# Side-chain changes in a minibinder designed against TsaE

The starting design was a helical minibinder of 63 residues, modelled against the tRNA threonylcarbamoyladenosine biosynthesis protein TsaE from Clostridiales Family XVII Incertae Sedis, possibly represented here by a single domain. All structures and binding effects were computed and would need to be confirmed by experiment.

Target sequence: MTTFRVDLTIASLDQLRRFAQRLAPLLTTGGVVLLDGPLGVGKTTLAKEIGRAIGVDGGMSSPTFDLLHVHETASLRIYHVDGYRLDDAREWDVLDLPAPGEADTLVLAEWGAALKPLYPDRLEIRLERDGEIRRAILTGHGDYWAHRLSMWAEGGQHGI

Starting binder sequence: NMDIINFMTEFMEKAKTLEEYKKFMKENEEEFKEKFGPSSYEVAMEFDEEDFEQFKKFVEKNQ

Predicted structure:
């Protein structure tokens, strides 16, 4: 399976916001994005900043007692899922998530390891703590995401 | 759409370790690939310890 990897440093909340802004053009064509990393590392904060950057007015709220929040922009239907709150793996059945490749949809899942075999072509963003700094490890899985991520990384190298 | 998760849940219930999970997946490779495709099987076999523990958590309701 084709993959491409980019490692970045995020040293502040301001840099996290800028990271989300840089991601927006990568994500506005839709797809599946898994946010990974330990509890409290900032996955939910990143999801909220992504939502703001792609045009979800007021950002994305965390699912509280709901497992799934559906948001819409002018061009995307966004499925924000927090797998940490699921009590049973079979509860994924009731979420009615988009089929692989469904047009104009974005799945953004925290704690979504169970979804990986359902979406082989996906973007993974792992946040890790490194002292006071976070590392963001982006991995594009499959031909589509590996190519898109590689092009996105080249754009950043040219001073975007 | 979630049939793949239901299929895998049976193995996750039985497996005590990542190695046992992968053994069950290998024993059922042909059926899995026929139902869900070779790419999905490859991904399921590439689970690391963290992937296994996340999925196991949902099966065992250890939250």
């Amino acid at each position: 399976m084709t993959t491409f990897r980019v490692d970045l440093t995020i040293a502040s909340l301001d840099q996290l916001r800028r990271f989300a802004q840089r991601l927006a053009p990568l994500l506005t064509t839709g797809g599946v994005v898994l946010l990974d990393g330990p509890l409290g590392v900032g996955k939910t904060t990143l999801a909220k900043e992504i939502g703001r950057a792609i045009g979800v007015d007021g950002g994305m709220s965390s699912p509280t007692f709901d497992l799934l929040h559906v948001h819409e922009t002018a061009s995307l239907r966004i499925y924000h899922v927090d797998g940490y709150r699921l009590d049973d793996a079979r509860e994924w059945d009731v979420l009615d998530l988009p089929a692989p490749g469904e047009a104009d949809t974005l799945v953004l899942a925290e704690w979504g390891a169970a979804l990986k075999p359902l979406y082989p072509d996906r973007l993974e963003i792992r946040l890790e703590r490194d002292g006071e700094i976070r590392r963001a490890i982006l991995t594009g899985h499959g031909d589509y995401w590996a190519h898109r991520l590689s092009m996105w990384a080249e754009g950043g190298q040219h001073g975007i | 759409n979630m049939d793949i998760i239901n299929f895998m849940t049976e193995f996750m219930e039985k497996a005590k370790t990542l190695e046992e999970y992968k053994k069950f997946m290998k024993e059922n490779e042909e059926e899995f690939k026929e139902k869900f495709g070779p790419s999905s099987y490859e991904v399921a076999m590439e689970f690391d310890e963290e992937d296994f523990e996340q999925f196991k958590k949902f099966v065992e309701k250890n939250q």

Binder helices 1 and 3 converged on target Pro117, surrounding it with Ile4, Met8, Val43 and Ala44, joined by Phe47 from a loop. Helix 4 ran from target Arg126 and Lys116, where it formed salt bridges, past Ala113 and Ala114 to the loop bearing Leu86 and Asp87. The binder's N-terminal end lay against target Trp92 and Asp93.

Each mutant was compared with the parent sequence, meaning the best design available at that point. Changes are numbered along the binder.

## Helix 3 at the target's N terminus

Binding with E42P was predicted to worsen. Binder Glu42, in helix 3, had hydrogen-bonded to the backbone of target Met1, whereas the proline mutant could not be placed reliably on the target. Proline lacks a backbone NH and may have distorted the helix. The parent sequence was kept.

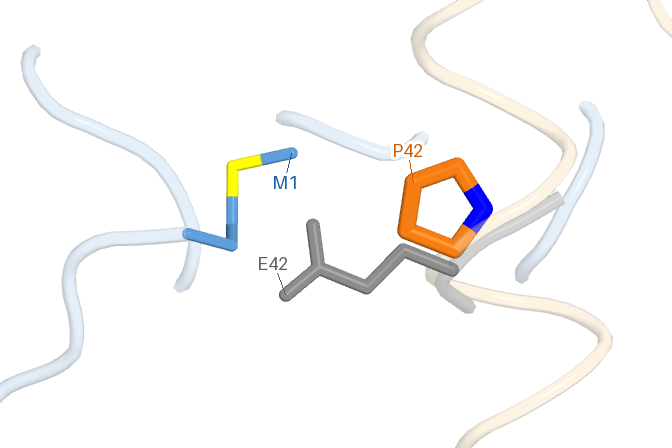
E42P beside target Met1, with the old side chain in gray, the new one in orange and the target in blue, as in all close-ups. In every panel, a dashed line is a polar contact in that particular model; the description keeps to bonds found in a majority of the models.

Variant E42Y also behaved as a compromised binder in the model and was dropped. With an aromatic ring replacing the glutamate that had bonded to target Met1, the arrangement of the complex was again uncertain. Tyrosine is compatible with helices, so its bulk was a more plausible problem than backbone strain.

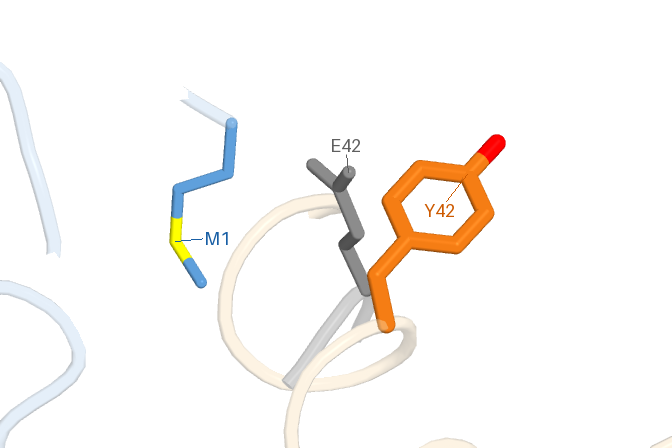
E42Y shown with target Met1.

## Helix 4 and the chain ends

The computed effect of F55S on binding was unfavorable. Binder Phe55, in helix 4, had rested on target Ala89 and Ala114, and no dependable model of the serine mutant's complex emerged. Alanines offer a shallow nonpolar surface that a large ring can cover, and a small hydroxyl side chain probably left it exposed. Phe55 was retained.

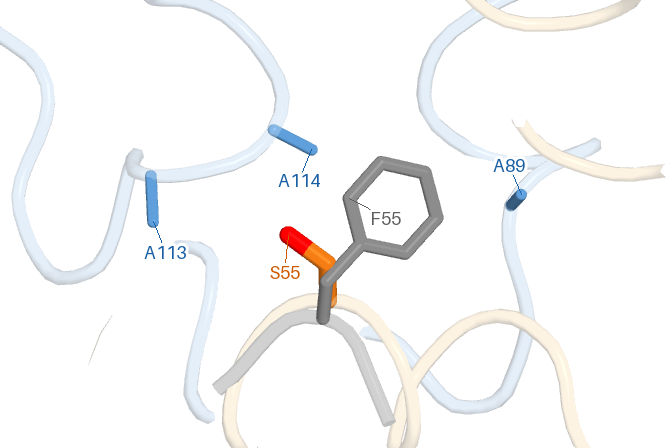
F55S shown with target Ala89, Ala113 and Ala114.

Predicted binding improved with N62G. Binder Asn62, at the end of helix 4, had made no persistent contact, but Gly62 formed a main-chain hydrogen bond with the backbone of target Asp87. Glycine can adopt conformations that are difficult for other residues, which may have let the helix end turn toward this loop. This mutant became the parent sequence.

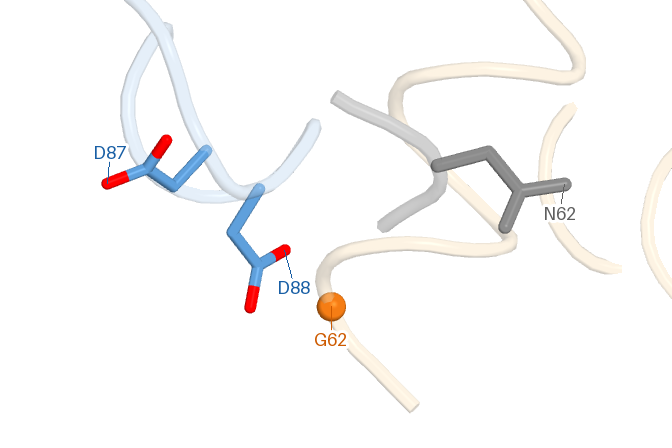
N62G near target Asp87 and Asp88, with the old binder superposed on the new pose.

Variant N1S was modelled as about equivalent to the parent sequence. At the binder's N terminus, asparagine and serine alike only grazed target Leu118. Exchanging small polar residues at so marginal a site apparently mattered little, and the change was not adopted.

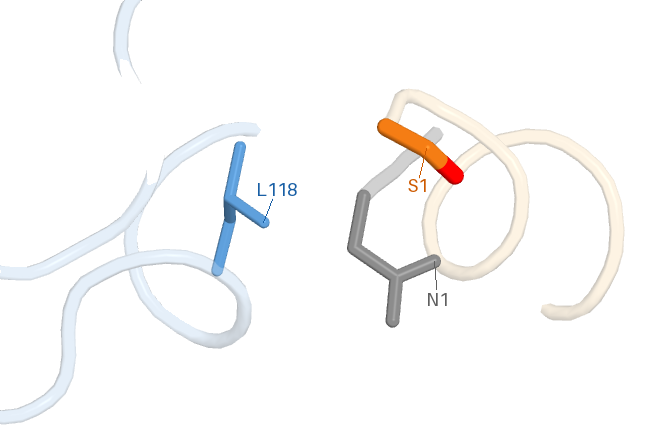
N1S shown with target Leu118.

## Contacts with target Met1 and the Asp87 loop

E42W was strongly unfavorable for predicted binding. In the parent sequence, binder Glu42 both lay against target Met1 and hydrogen-bonded to its backbone; with tryptophan, the binder's placement was unresolved. Together with the tyrosine result, this suggested that the site accommodated large rings poorly. Glu42 stayed.

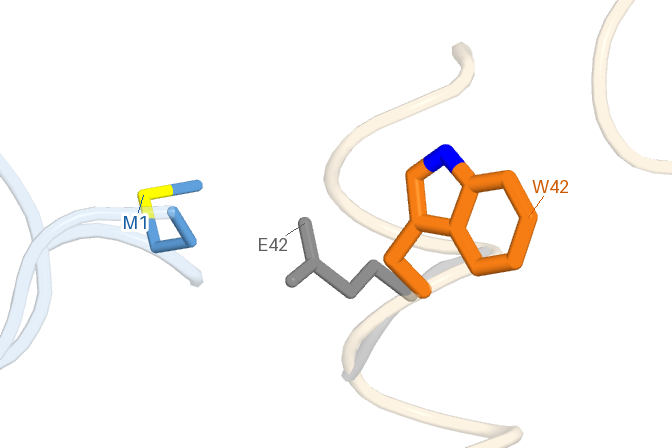
E42W shown with target Met1.

With E42N and K61R together, computed binding held roughly level. Binder Asn42 gave up the contacts with target Met1. In helix 4, Arg61 still lay against target Asp87, but exchanged the salt bridge of Lys61 for hydrogen bonds to the backbone of target Tyr84 and Leu86. Either both changes were mild or one offset the other, so losing the Met1 bond did not by itself clearly explain the earlier results at position 42. Neither change was kept.

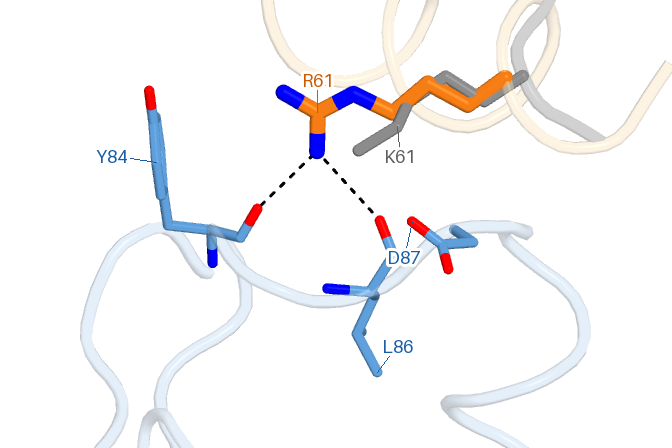
K61R shown with target Tyr84, Leu86 and Asp87.

## The target surface from Lys116 to Arg126

Variant I4T was predicted to be a poorer binder and was set aside. Binder Ile4, in helix 1, had covered target Pro117 and Leu118, while Thr4 reached only Leu118. Binder Ile5 gained a contact with target Ala114, but this evidently did not compensate. The shorter, more polar threonine was probably a weaker partner for the nonpolar proline ring.

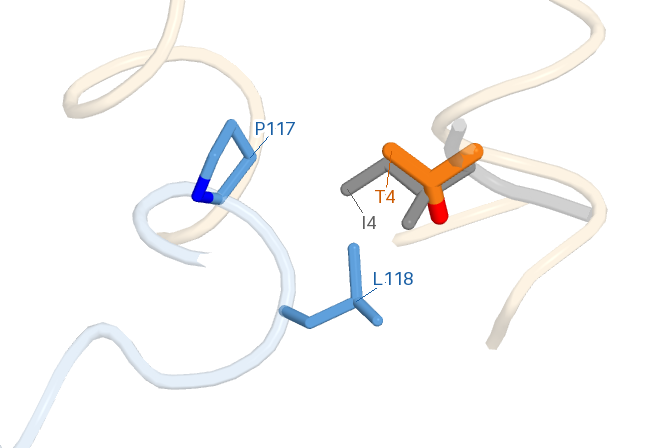
I4T shown with target Pro117 and Leu118.

The modelled effect of D51M was markedly unfavorable. Binder Asp51, in helix 4, had contacted target Ala113 and Lys116 and formed a salt bridge with the lysine. The methionine mutant yielded no trustworthy binding geometry. Loss of the charge partner for Lys116 was a likely cause, although the longer side chain could also have interfered. Asp51 was retained.

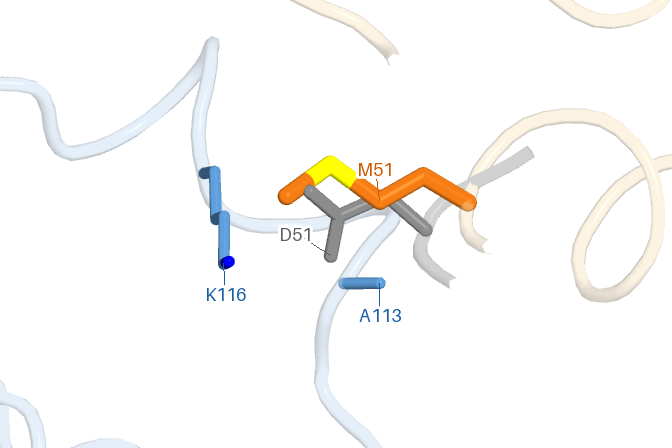
D51M shown with target Ala113 and Lys116.

Binding with E50F and K57M, both in helix 4, was predicted to remain about the same. Binder Phe50 lay on target Asp36 and Gly37 in place of the salt bridge between Glu50 and target Arg126, and Met57 settled against target Tyr84, which Lys57 had only brushed. Elsewhere, binder Asp48 took over the pairing with Arg126 and binder Ser40 gained contact with target Pro117, but binder Asp51 came near the like-charged target Asp36. These gains and losses may have balanced, and the parent sequence was unchanged.

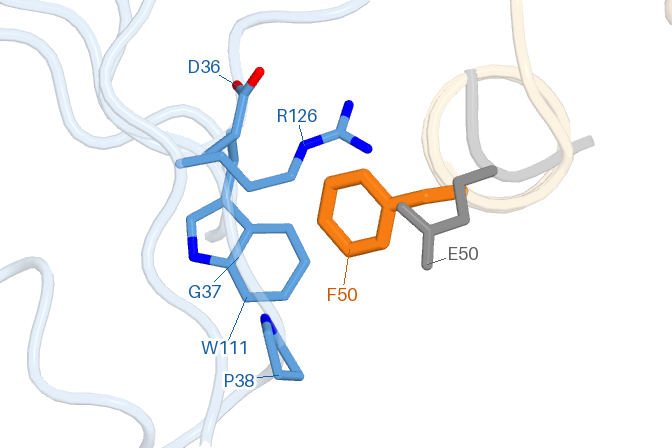
E50F shown with target Asp36, Gly37, Pro38, Trp111 and Arg126.

## The Leu86 site and the Pro117 backbone

Variant F58L behaved as a greatly improved binder in the calculations. Binder Phe58, in helix 4, had contacted target Gly83, Leu86 and Ala89; Leu58 kept the latter pair and touched Asp88 instead of Gly83. Helix 1 also engaged target Arg90, with binder Asn6 and Thr9 lying against it and Glu13 forming a salt bridge. The smaller, still nonpolar leucine may have allowed the whole binder to seat more favorably. F58L joined N62G in the parent sequence.

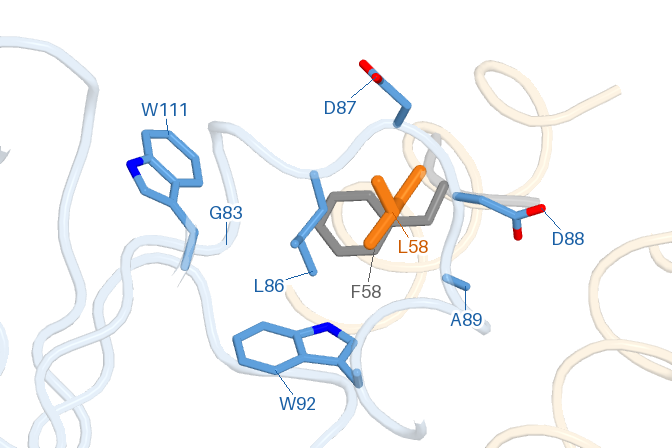
F58L shown with target Gly83, Leu86, Asp87, Asp88, Ala89, Trp92 and Trp111.

S40K had a large unfavorable effect on predicted binding and was discarded. Binder Ser40, in helix 3, had hydrogen-bonded to the backbone of target Pro117, whereas Lys40 merely lay across Pro117 and Pro120. Binder Ser39 also lost its contact with target Pro120, and Glu42 no longer rested on target Met1. A short hydroxyl side chain appeared to suit this close approach, while the long lysine probably displaced its neighbors.

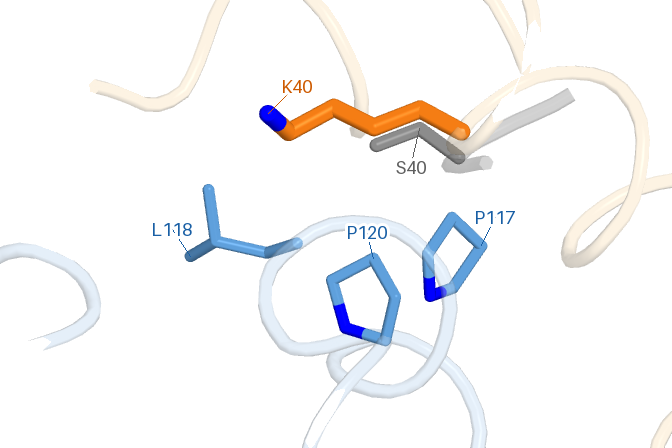
S40K shown with target Pro117, Leu118 and Pro120.

Computed binding worsened sharply with L58Y. Binder Tyr58 retained the contacts of leucine, added target Gly83 and Trp92, and hydrogen-bonded to the backbone of target Gly83 and Trp111. Binder Ile5 also reached target Ala89, but Asn6 and Thr9 came away from target Arg90. Both aromatic residues at position 58 thus fared worse than leucine, suggesting that a ring here hindered the seating of helix 1, whatever it added locally. Leu58 was kept.

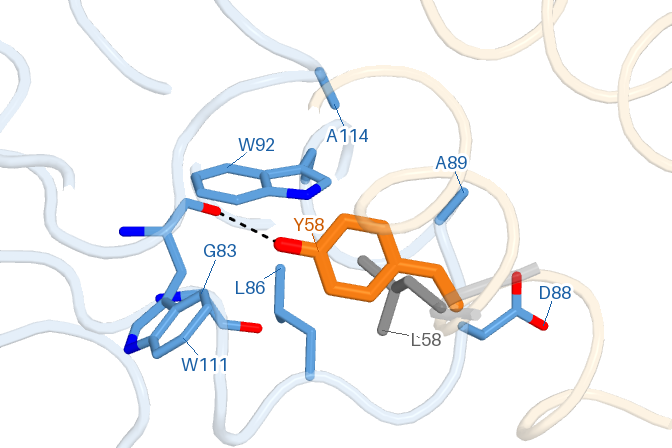
L58Y shown with target Gly83, Leu86, Asp88, Ala89, Trp92, Trp111 and Ala114.

## The edges around target Pro120 and Asp93

The variant combining E10A and V43T was predicted to bind much like the parent sequence. In helix 1, binder Glu10 had only skimmed target Arg90, and Ala10 made no lasting contact. In helix 3, Thr43 preserved the contacts of Val43 with target Lys116 and Pro117 but lost Pro120. Threonine's valine-like shape may explain the tolerance, though the changes were not examined separately. Neither was carried forward.

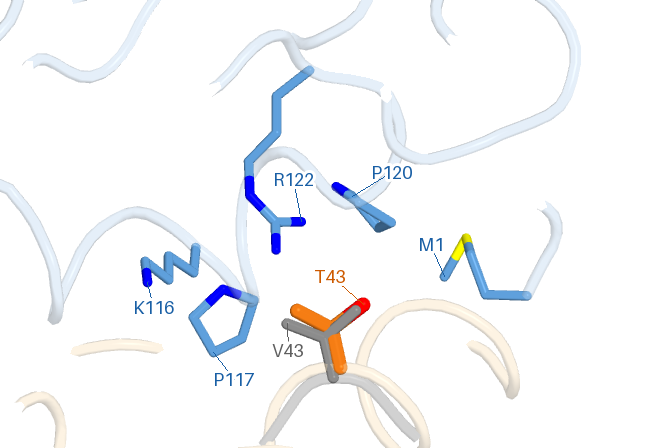
V43T shown with target Met1, Lys116, Pro117, Pro120 and Arg122.

S39D had essentially no effect on modelled binding. Binder Asp39, in helix 3, rested on target Pro120 as serine had, while binder Asn6 lost its contact with target Arg90. The added charge found no partner, consistent with a permissive edge position, and the parent sequence stood.

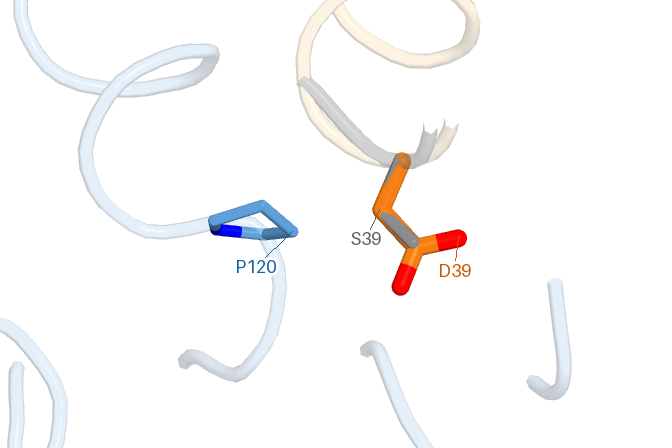
S39D shown with target Pro120.

Binding with D3S and S39D together was predicted to improve. Binder Asp3, in the N-terminal loop, had lacked a stable contact, whereas Ser3 hydrogen-bonded to target Asp93; Asp39 now touched target Met1 as well as Pro120. Binder Ile5 gained contacts with target Asp93 and Ala114, while binder Met2 withdrew from target Asp93, Leu97 and Leu118. Because S39D alone had been neutral, the gain pointed to D3S, at least in the presence of Asp39. Replacing a negative charge near Asp93 with a hydrogen-bond donor offered a plausible explanation. Both changes were kept.

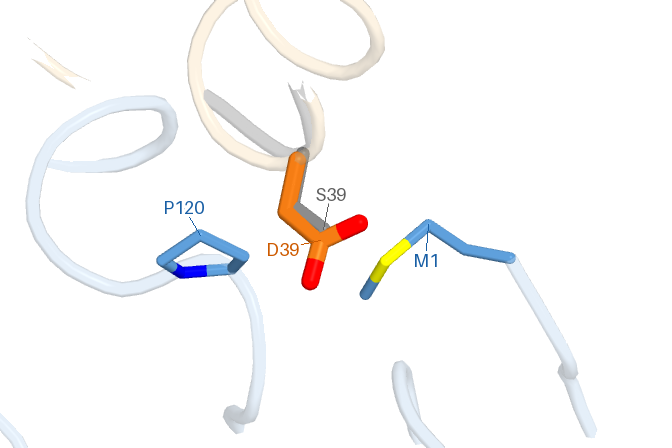
S39D, from the mutant that also carried D3S, shown with target Met1 and Pro120.

## The resulting interface

The best design carried D3S, S39D, F58L and N62G. It was predicted to bind far better than the starting design, and its interface was modelled with confidence.

Final binder sequence: NMSIINFMTEFMEKAKTLEEYKKFMKENEEEFKEKFGPDSYEVAMEFDEEDFEQFKKLVEKGQ

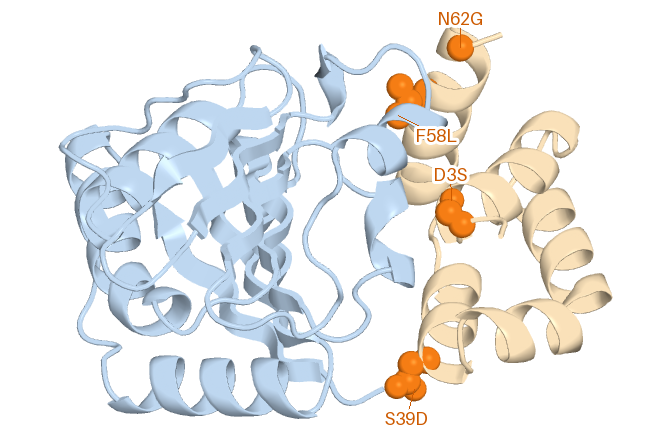
The final complex, with the target in pale blue, the binder in pale orange and the side chains that differ from the start as orange spheres.

The predictions favored nonpolar coverage of this target at selected binder positions: isoleucine at 4 against target Pro117 and Leu118, phenylalanine at 55 over target Ala89 and Ala114, and leucine at 58 beside target Leu86. Leucine there was accompanied by contacts between helix 1 and target Arg90. The favored polar anchors were binder Asp51 opposite target Lys116, Ser40 at the target Pro117 backbone and Gly62 at the target Asp87 backbone, together with Ser3 near target Asp93, which was tested only alongside Asp39.

Binder positions 1 and 39 tolerated the small polar substitutions tried, and paired changes involving 10, 43, 50, 57 and 61 were roughly neutral. The predictions argued against proline or large rings at 42, aromatic residues at 58, lysine at 40, methionine in place of the acid at 51, and smaller polar residues at 4 or 55. Overall, they favored side chains sized to let the helices sit against the target together, even over those that made more local contacts.